# Nanobody recognition of an acidic helical surface on an acyl carrier protein

The surface that this nanobody covers on an acyl carrier protein from Oscillospiraceae is largely helical and strongly acidic, with hydrophobic side chains exposed among the carboxylates. All structures and effects on binding described here are computational predictions, not measurements.

Target sequence: MNHTETLEKLEKIFHDYKDDLKPGELKPETTFEELDFDSLDVVDLMMACEDEFGVQIPEDAELKTVQDLLNLIEKTEA

Starting nanobody (VHH): QVQLVESGGGLVQPGGSLRLSCAASGFSISGYPMNWYRQVPGQGLEWVTSIYLRGYARYADSVKGRFTVSRDNPKSTVSLQMNSLKPEDTGVYYCMARALSYYGNLHWGQGTQVTVSS

Here is the predicted structure of the unmutated complex.
């Protein structure tokens, strides 16, 4: 799966998770703090991504931005 | 001893409703994504819904808008409200607790039968 396709699927997950997310608000550089997500929100998104992409994301992964999550998904898909 | 026990299954007419319950013991569900699967006659296990730590829920397309999953962490229970039931919803419904790590332990209940028939 290429980077653009992964981002599109990830955007859908985020939009489903946060229903007030506007189109274009989610970018690779967007931080979870900017979205007003706490550590439990990040864990939920991580686990939803594991389920959606069929990947394993290390539980000690340090995730601050959407790009961090994209990187982990693409790395574990390999 | 970790245990999940489903209840609330039964026979219901098409268009009816049922509320399934899943009671957990031996662990705190507050740290686990909780799931419902169903075994439909003649098919394998089908994912129905998942509910995550903060209450975010995902649903299979076949049940969206009809089923609502919820969790009550203090009572260690998960519920599945099933509305507008169809004969295609007939099956054995299983509760499952997913570990935080993808390779972690999975805990399954024994199942509860739901039959939707005239």
């Amino acid at each position: 799966m290429n980077h653009t396709e992964t981002l599109e699927k990830l955007e859908k997950i985020f939009h489903d998770y946060k229903d007030d997310l506007k189109p274009g608000e989610l970018k690779p550089e967007t931080t979870f703090e900017e979205l007003d997500f706490d550590s439990l929100d990040v864990v939920d998104l991580m686990m939803a991504c594991e389920d959606e992409f069929g990947v394993q994301i290390p539980e000690d992964a340090e995730l601050k931005t959407v790009q961090d999550l994209l990187n982990l998904i693409e790395k574990t898909e390999a | 001893q970790v245990q999940l026990v489903e209840s609330g299954g039964g026979l219901v007419q098409p268009g009816g409703s049922l509320r399934l319950s899943c009671a957990a013991s031996g662990f705190s569900i507050s740290g686990y994504p909780m799931n419902w699967y169903r075994q439909v006659p003649g098919q394998g296990l089908e994912w129905v819904t998942s509910i995550y730590l903060r209450g975010y829920a995902r649903y299979a397309d076949s049940v969206k808008g009809r089923f609502t999953v919820s969790r009550d962490n203090p009572k260690s229970t998960v519920s599945l409200q099933m509305n507008s039931l169809k004969p295609e919803d007939t099956g054995v419904y299983y509760c499952m607790a997913r570990a935080l790590s993808y390779y972690g332990n999975l805990h399954w209940g024994q199942g509860t039968q739901v039959t939707v028939s005239s």

Residues are numbered sequentially along each chain, not by an antibody scheme. In the starting model, CDR2 lies along the target helix bearing Leu40, Val43, Asp44 and Met47, and reaches Asp16 and Tyr17 on another helix. CDR1 touches Met47, while CDR3 extends from there to Glu50, Asp51 and the loop residue Gln56. Each design is compared with the baseline, the best design so far.

## 1. Tryptophan in place of Tyr52

With tryptophan in place of Tyr52 in CDR2, the design ranks worse. The tyrosine rests against the target's Asp44, Met47 and Ala48 and hydrogen-bonds to Asp51. The variant cannot be placed reliably, but its larger ring, which lacks the hydroxyl, plausibly fits this site less well.

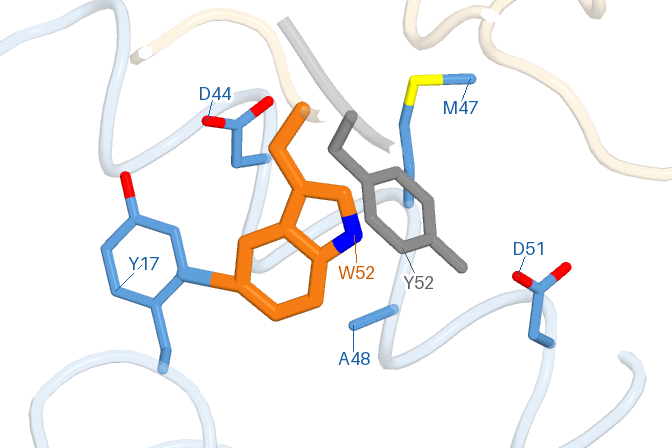
Tryptophan (orange) in place of Tyr52 (gray), with target residues including Asp44, Met47 and Asp51 in blue. These views use one predicted model apiece and draw its polar contacts as dashes; the text follows the consensus of the predictions, so the two can differ.

## 2. Histidine in place of Arg98

Histidine in place of Arg98 in CDR3 is predicted to impair binding. Arginine touches the target's Met47 and forms salt bridges with Glu50 and Asp51. The variant's contacts are uncertain, though a shorter, mostly neutral side chain is unlikely to sustain those pairings.

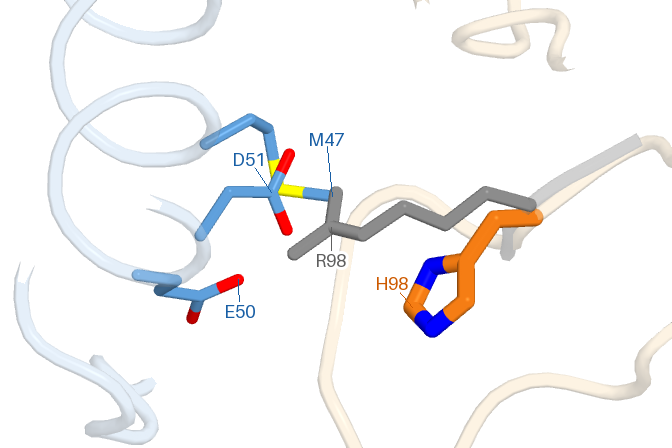
Histidine in place of Arg98, with target Met47, Glu50 and Asp51.

## 3. Glutamate in place of Arg54

Glutamate in place of Arg54 in CDR2 brings a large predicted loss. Arginine pairs with the target's Asp38 and Asp41 and lies against Leu40 and Asp44. No dependable binding mode emerges for the variant; repulsion between glutamate and these aspartates is a likely cause.

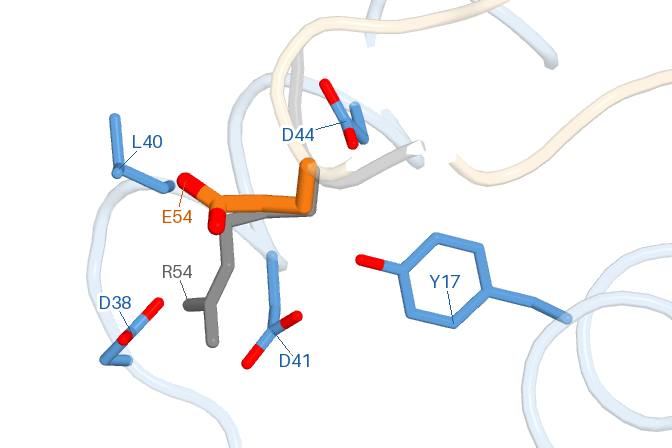
Glutamate in place of Arg54, overlaid on the baseline pose, with target Asp38, Asp41 and Asp44.

## 4. Phenylalanine in place of Arg54

The design with phenylalanine in place of Arg54 ranks better and becomes the baseline. The ring gives up the salt bridges, keeps contact with target Leu40 and Asp44, and adds Val43, while the backbone hydrogen bond to Asp44 persists. Covering this hydrophobic patch appears to outweigh the lost charge pairing. Nearby, the binder's Gly55 gains a backbone hydrogen bond to Asp44, and Tyr56 engages target Ile13.

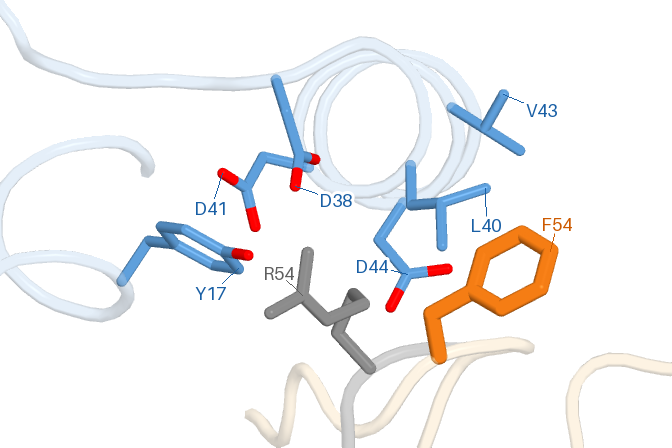
Phenylalanine in place of Arg54, with target Asp38, Leu40, Asp41, Val43 and Asp44.

## 5. Arginine in place of Gly55

Predicted affinity is far lower with arginine in place of Gly55 in CDR2, so glycine stays. Arginine retains the backbone hydrogen bond to target Asp44, touches Leu40 and forms salt bridges with Asp38 and Asp41. Elsewhere, however, the binder's Arg58 and Lys64 lose their salt bridges to Asp16, and Arg98 its bridge to Glu50. The local gain may come at the expense of the wider fit.

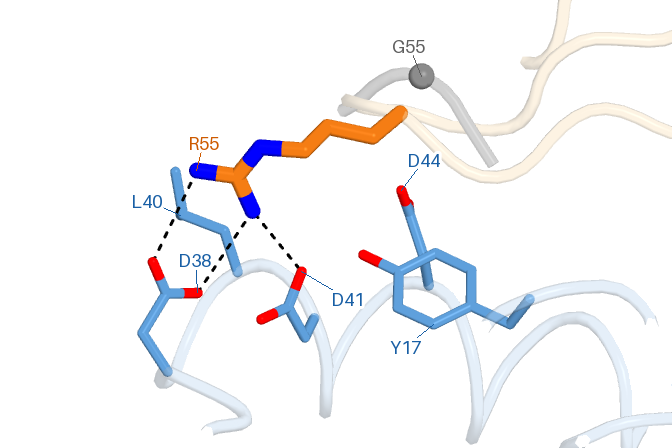
Arginine in place of Gly55, with target Asp38, Leu40, Asp41 and Asp44.

## 6. Alanine in place of Pro33

Alanine in place of Pro33 in CDR1 is predicted to improve binding and is carried forward. Both residues touch target Met47, so the differences lie elsewhere. The binder gains hydrogen bonds from Tyr56 to Asp16 and from Arg98 to the Met47 backbone, and its Leu100 reaches Glu59. Meanwhile, Tyr56 loses packing against Ile13 and Leu45, and Arg58 its salt bridge to Asp16. A smaller, less constrained residue may let the loops settle differently.

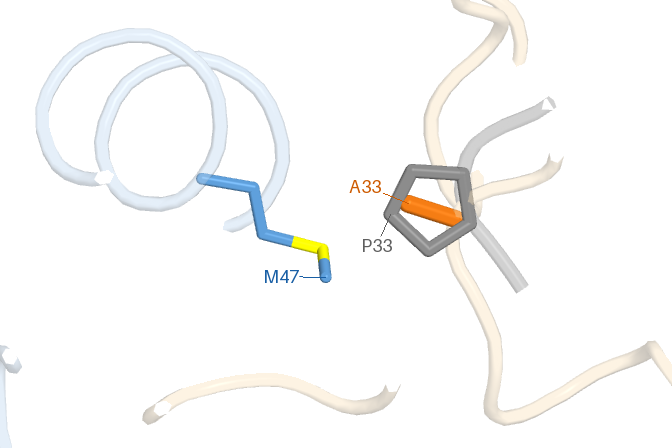
Alanine in place of Pro33, with target Met47.

## 7. Arginine in place of Gly55, alongside Ala33

On the new baseline, arginine in place of Gly55 gives a large predicted gain and is retained. Where glycine offers only a backbone hydrogen bond to target Asp44, arginine adds salt bridges to Asp38 and Asp41 and lies against Tyr17, Leu40 and Asp41. This time nothing is lost elsewhere, and the binder's Tyr56 recovers its packing against Ile13 and Leu45.

Only position 33 separates this design from design 5, so the benefit of Arg55 depends on that CDR1 residue. Perhaps alanine allows the arginine to be accommodated without disturbing other contacts.

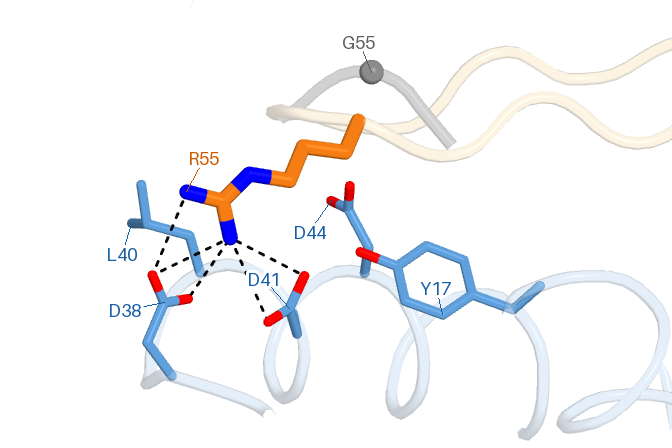
Arginine in place of Gly55, with target Tyr17, Asp38, Leu40, Asp41 and Asp44.

## 8. Histidine in place of Phe54

With histidine in place of Phe54, the nanobody is predicted to bind worse. Histidine touches target Leu40 and Asp41 but no longer covers Val43, and the neighbouring Arg55 loses its salt bridge to Asp38 and some packing. A polar ring seems less suited to this patch, despite new contacts from the binder's Tyr102 to Pro58 and Glu59.

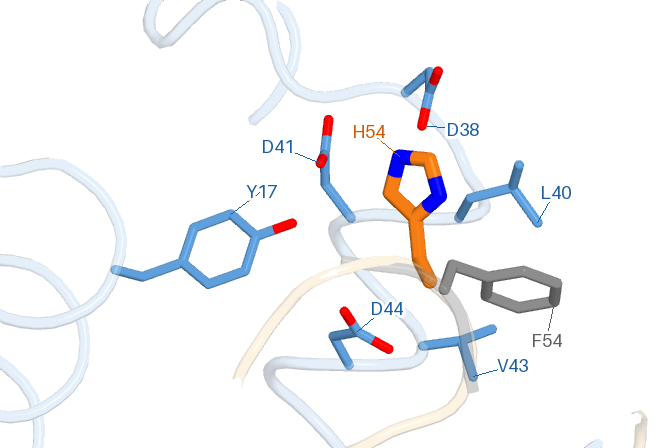
Histidine in place of Phe54, with target Leu40, Asp41, Val43 and Asp44.

## 9. Histidine in place of Tyr52

Histidine in place of Tyr52 ranks far worse. The complex is too uncertain for new contacts to be assigned, but histidine may be too short to cover target Met47 and Ala48 while reaching Asp51. Together with the tryptophan result, this suggests that an aromatic ring alone is insufficient here.

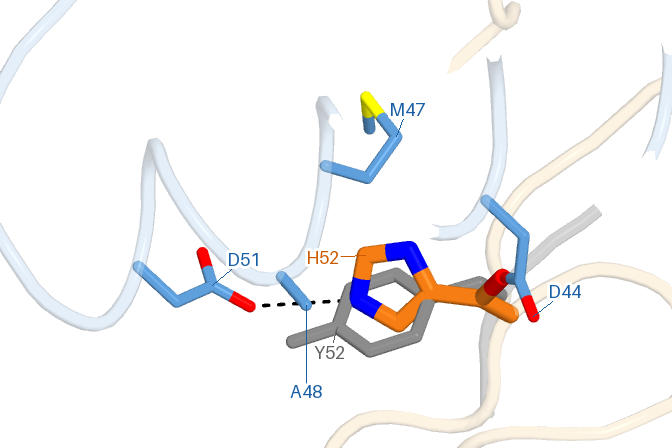
Histidine in place of Tyr52, with target Asp44, Met47, Ala48 and Asp51.

## 10. Phenylalanine in place of Tyr56

Phenylalanine in place of Tyr56 in CDR2 lowers predicted affinity. The ring still contacts the target's Ile13, Asp16, Tyr17, Asp44, Leu45 and Ala48, but the hydrogen bonds to Asp16 and the Ile13 backbone disappear. Their loss probably explains the value of the hydroxyl, although some CDR3 contacts also change.

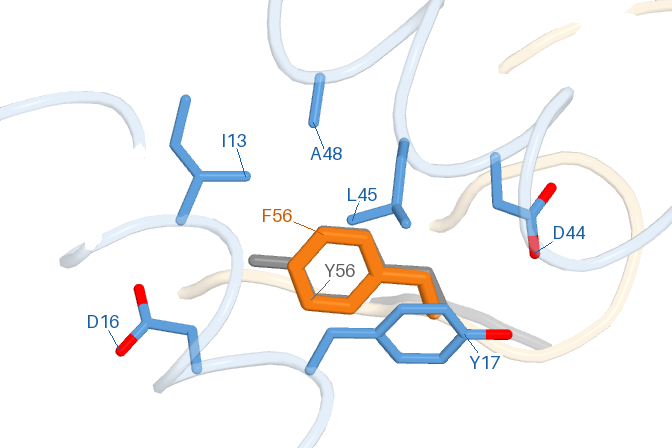
Phenylalanine in place of Tyr56, with target Ile13, Asp16, Tyr17 and Leu45.

## 11. Glycine in place of Ser101

Glycine in place of Ser101 in CDR3 leaves predicted binding about the same, and the baseline stands. The backbone hydrogen bond to target Glu50 survives, while serine's bond to the Ile57 backbone is lost. That bond either contributes little or is offset by a new contact between the binder's Leu100 and target Met46.

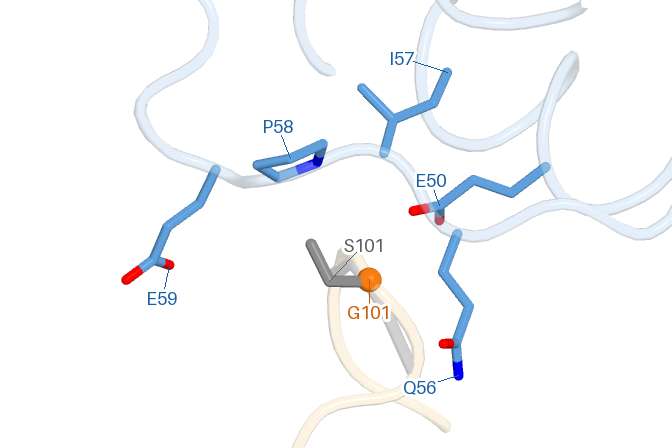
Glycine in place of Ser101, with target Glu50, Gln56 and Ile57.

## 12. Leucine in place of Tyr56

Leucine in place of Tyr56 is predicted to impair binding severely. It keeps contact with target Asp16, Tyr17 and Asp44, but loses the hydroxyl's hydrogen bonds and the packing against Ile13, Leu45 and Ala48. The larger loss than with phenylalanine suggests that the ring itself matters, filling the space between the helices.

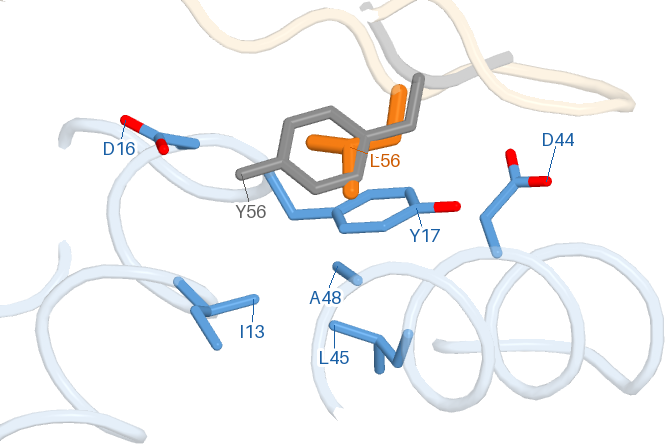
Leucine in place of Tyr56, with target Ile13, Asp16, Tyr17, Leu45 and Ala48.

## 13. Lysine in place of Asn35

Lysine in place of Asn35 in CDR1 produces a predicted loss. Asparagine has no persistent contact with the target, whereas lysine forms a salt bridge with Asp51. However, the binder's Tyr102 loses its hydrogen bond to that aspartate, and Ser101 its bonds to Glu50 and Ile57. The added charge appears to displace an existing CDR3 network.

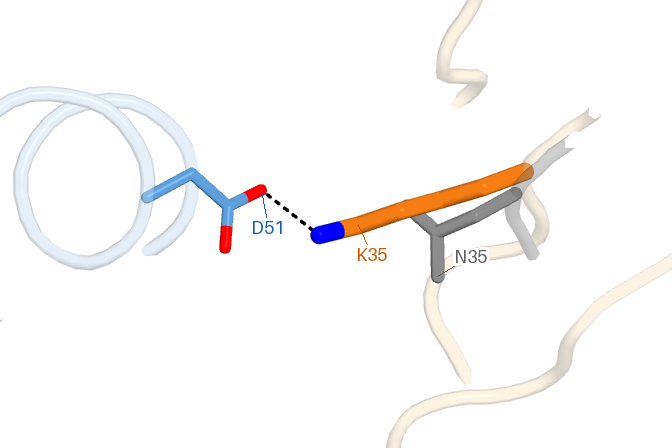
Lysine in place of Asn35, with target Asp51.

## 14. Phenylalanine in place of Leu100

With phenylalanine in place of Leu100 in CDR3, the design ranks about level with the baseline and is not adopted. Leucine touches target Met47 and Glu59; the ring also reaches Val43, Met46, Glu50 and Ile57. This broader coverage may be cancelled by losses nearby, since Arg98 no longer lies against Met47 and Tyr102 releases Asp51 and Gln56.

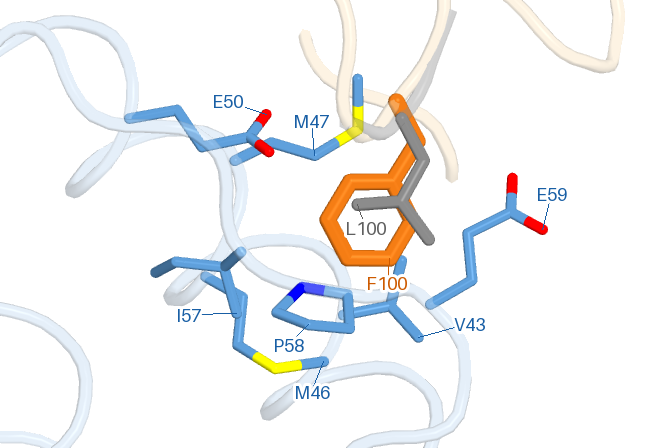
Phenylalanine in place of Leu100, with target Val43, Met46, Met47, Ile57 and Glu59.

## 15. Isoleucine in place of Leu53

A nanobody with isoleucine in place of Leu53 in CDR2 is predicted to bind far worse. Contact with target Met47 and the backbone hydrogen bond to Asp44 remain, but contact with Val43 is lost. The binder's Arg55, Arg98 and Ser101 also shed interactions. Branching closer to the backbone may prevent the loop from seating closely on the helix.

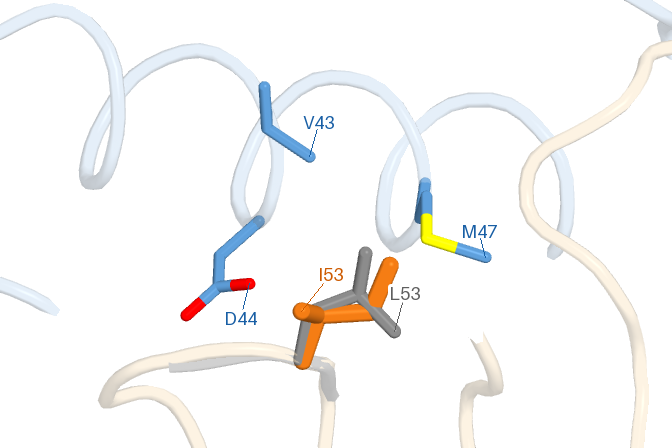
Isoleucine in place of Leu53, with target Val43, Asp44 and Met47.

## 16. Isoleucine in place of Leu100

Isoleucine in place of Leu100 leaves predicted affinity essentially unchanged, and leucine is kept. Both side chains contact target Met47 and Glu59. This position appears tolerant of different hydrophobic shapes.

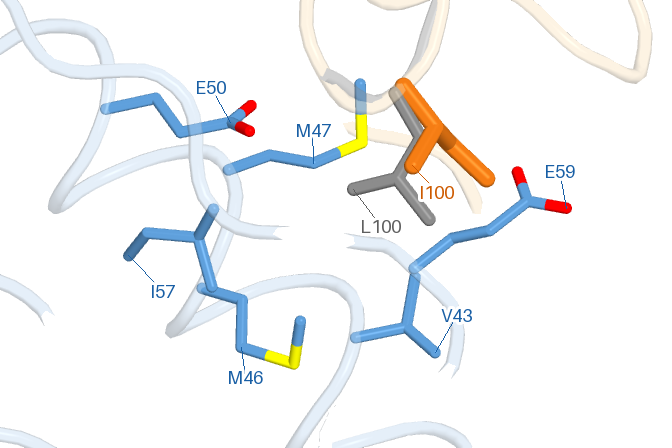
Isoleucine in place of Leu100, with target Met46, Met47 and Glu59.

## The final design and the preferences of the target

Design 7 is the best overall, combining alanine in place of Pro33, phenylalanine in place of Arg54 and arginine in place of Gly55. It ranks far better than the starting nanobody, and its interface is modelled with confidence.

Final sequence: QVQLVESGGGLVQPGGSLRLSCAASGFSISGYAMNWYRQVPGQGLEWVTSIYLFRYARYADSVKGRFTVSRDNPKSTVSLQMNSLKPEDTGVYYCMARALSYYGNLHWGQGTQVTVSS

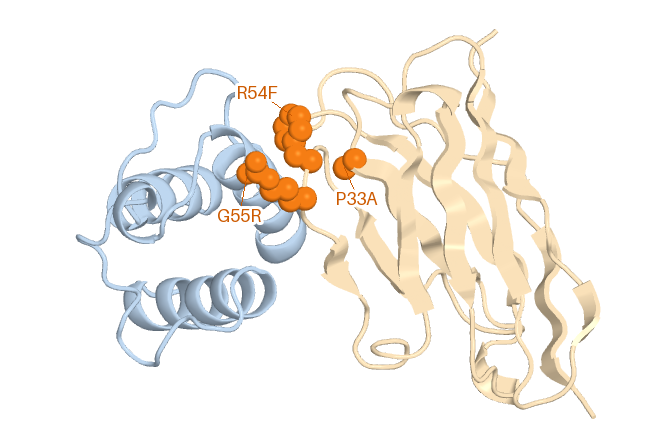
The final complex, with the target in pale blue, the binder in pale orange and the substituted side chains as orange spheres.

The predictions favor an interface carried by CDR2, with the backbone of binder residues 53 to 56 hydrogen-bonded to target Asp44. Tyrosine is preferred at 52 and 56, where it combines ring packing with hydrogen bonding. Leucine at 53 and phenylalanine at 54 cover the target's hydrophobic strip of Leu40, Val43 and Met47. Arginine suits position 98, facing target Glu50 and Asp51, and position 55, facing Asp38 and Asp41, provided that alanine replaces proline at 33. Binder positions 100 and 101 are more permissive.

The predictions disfavor glutamate or histidine at 54, isoleucine at 53, histidine at 98, and every tested replacement of Tyr52 or Tyr56. They also argue against adding positive charge merely because the target is acidic, as with lysine at 35: a new salt bridge appears to help only when the surrounding contacts survive.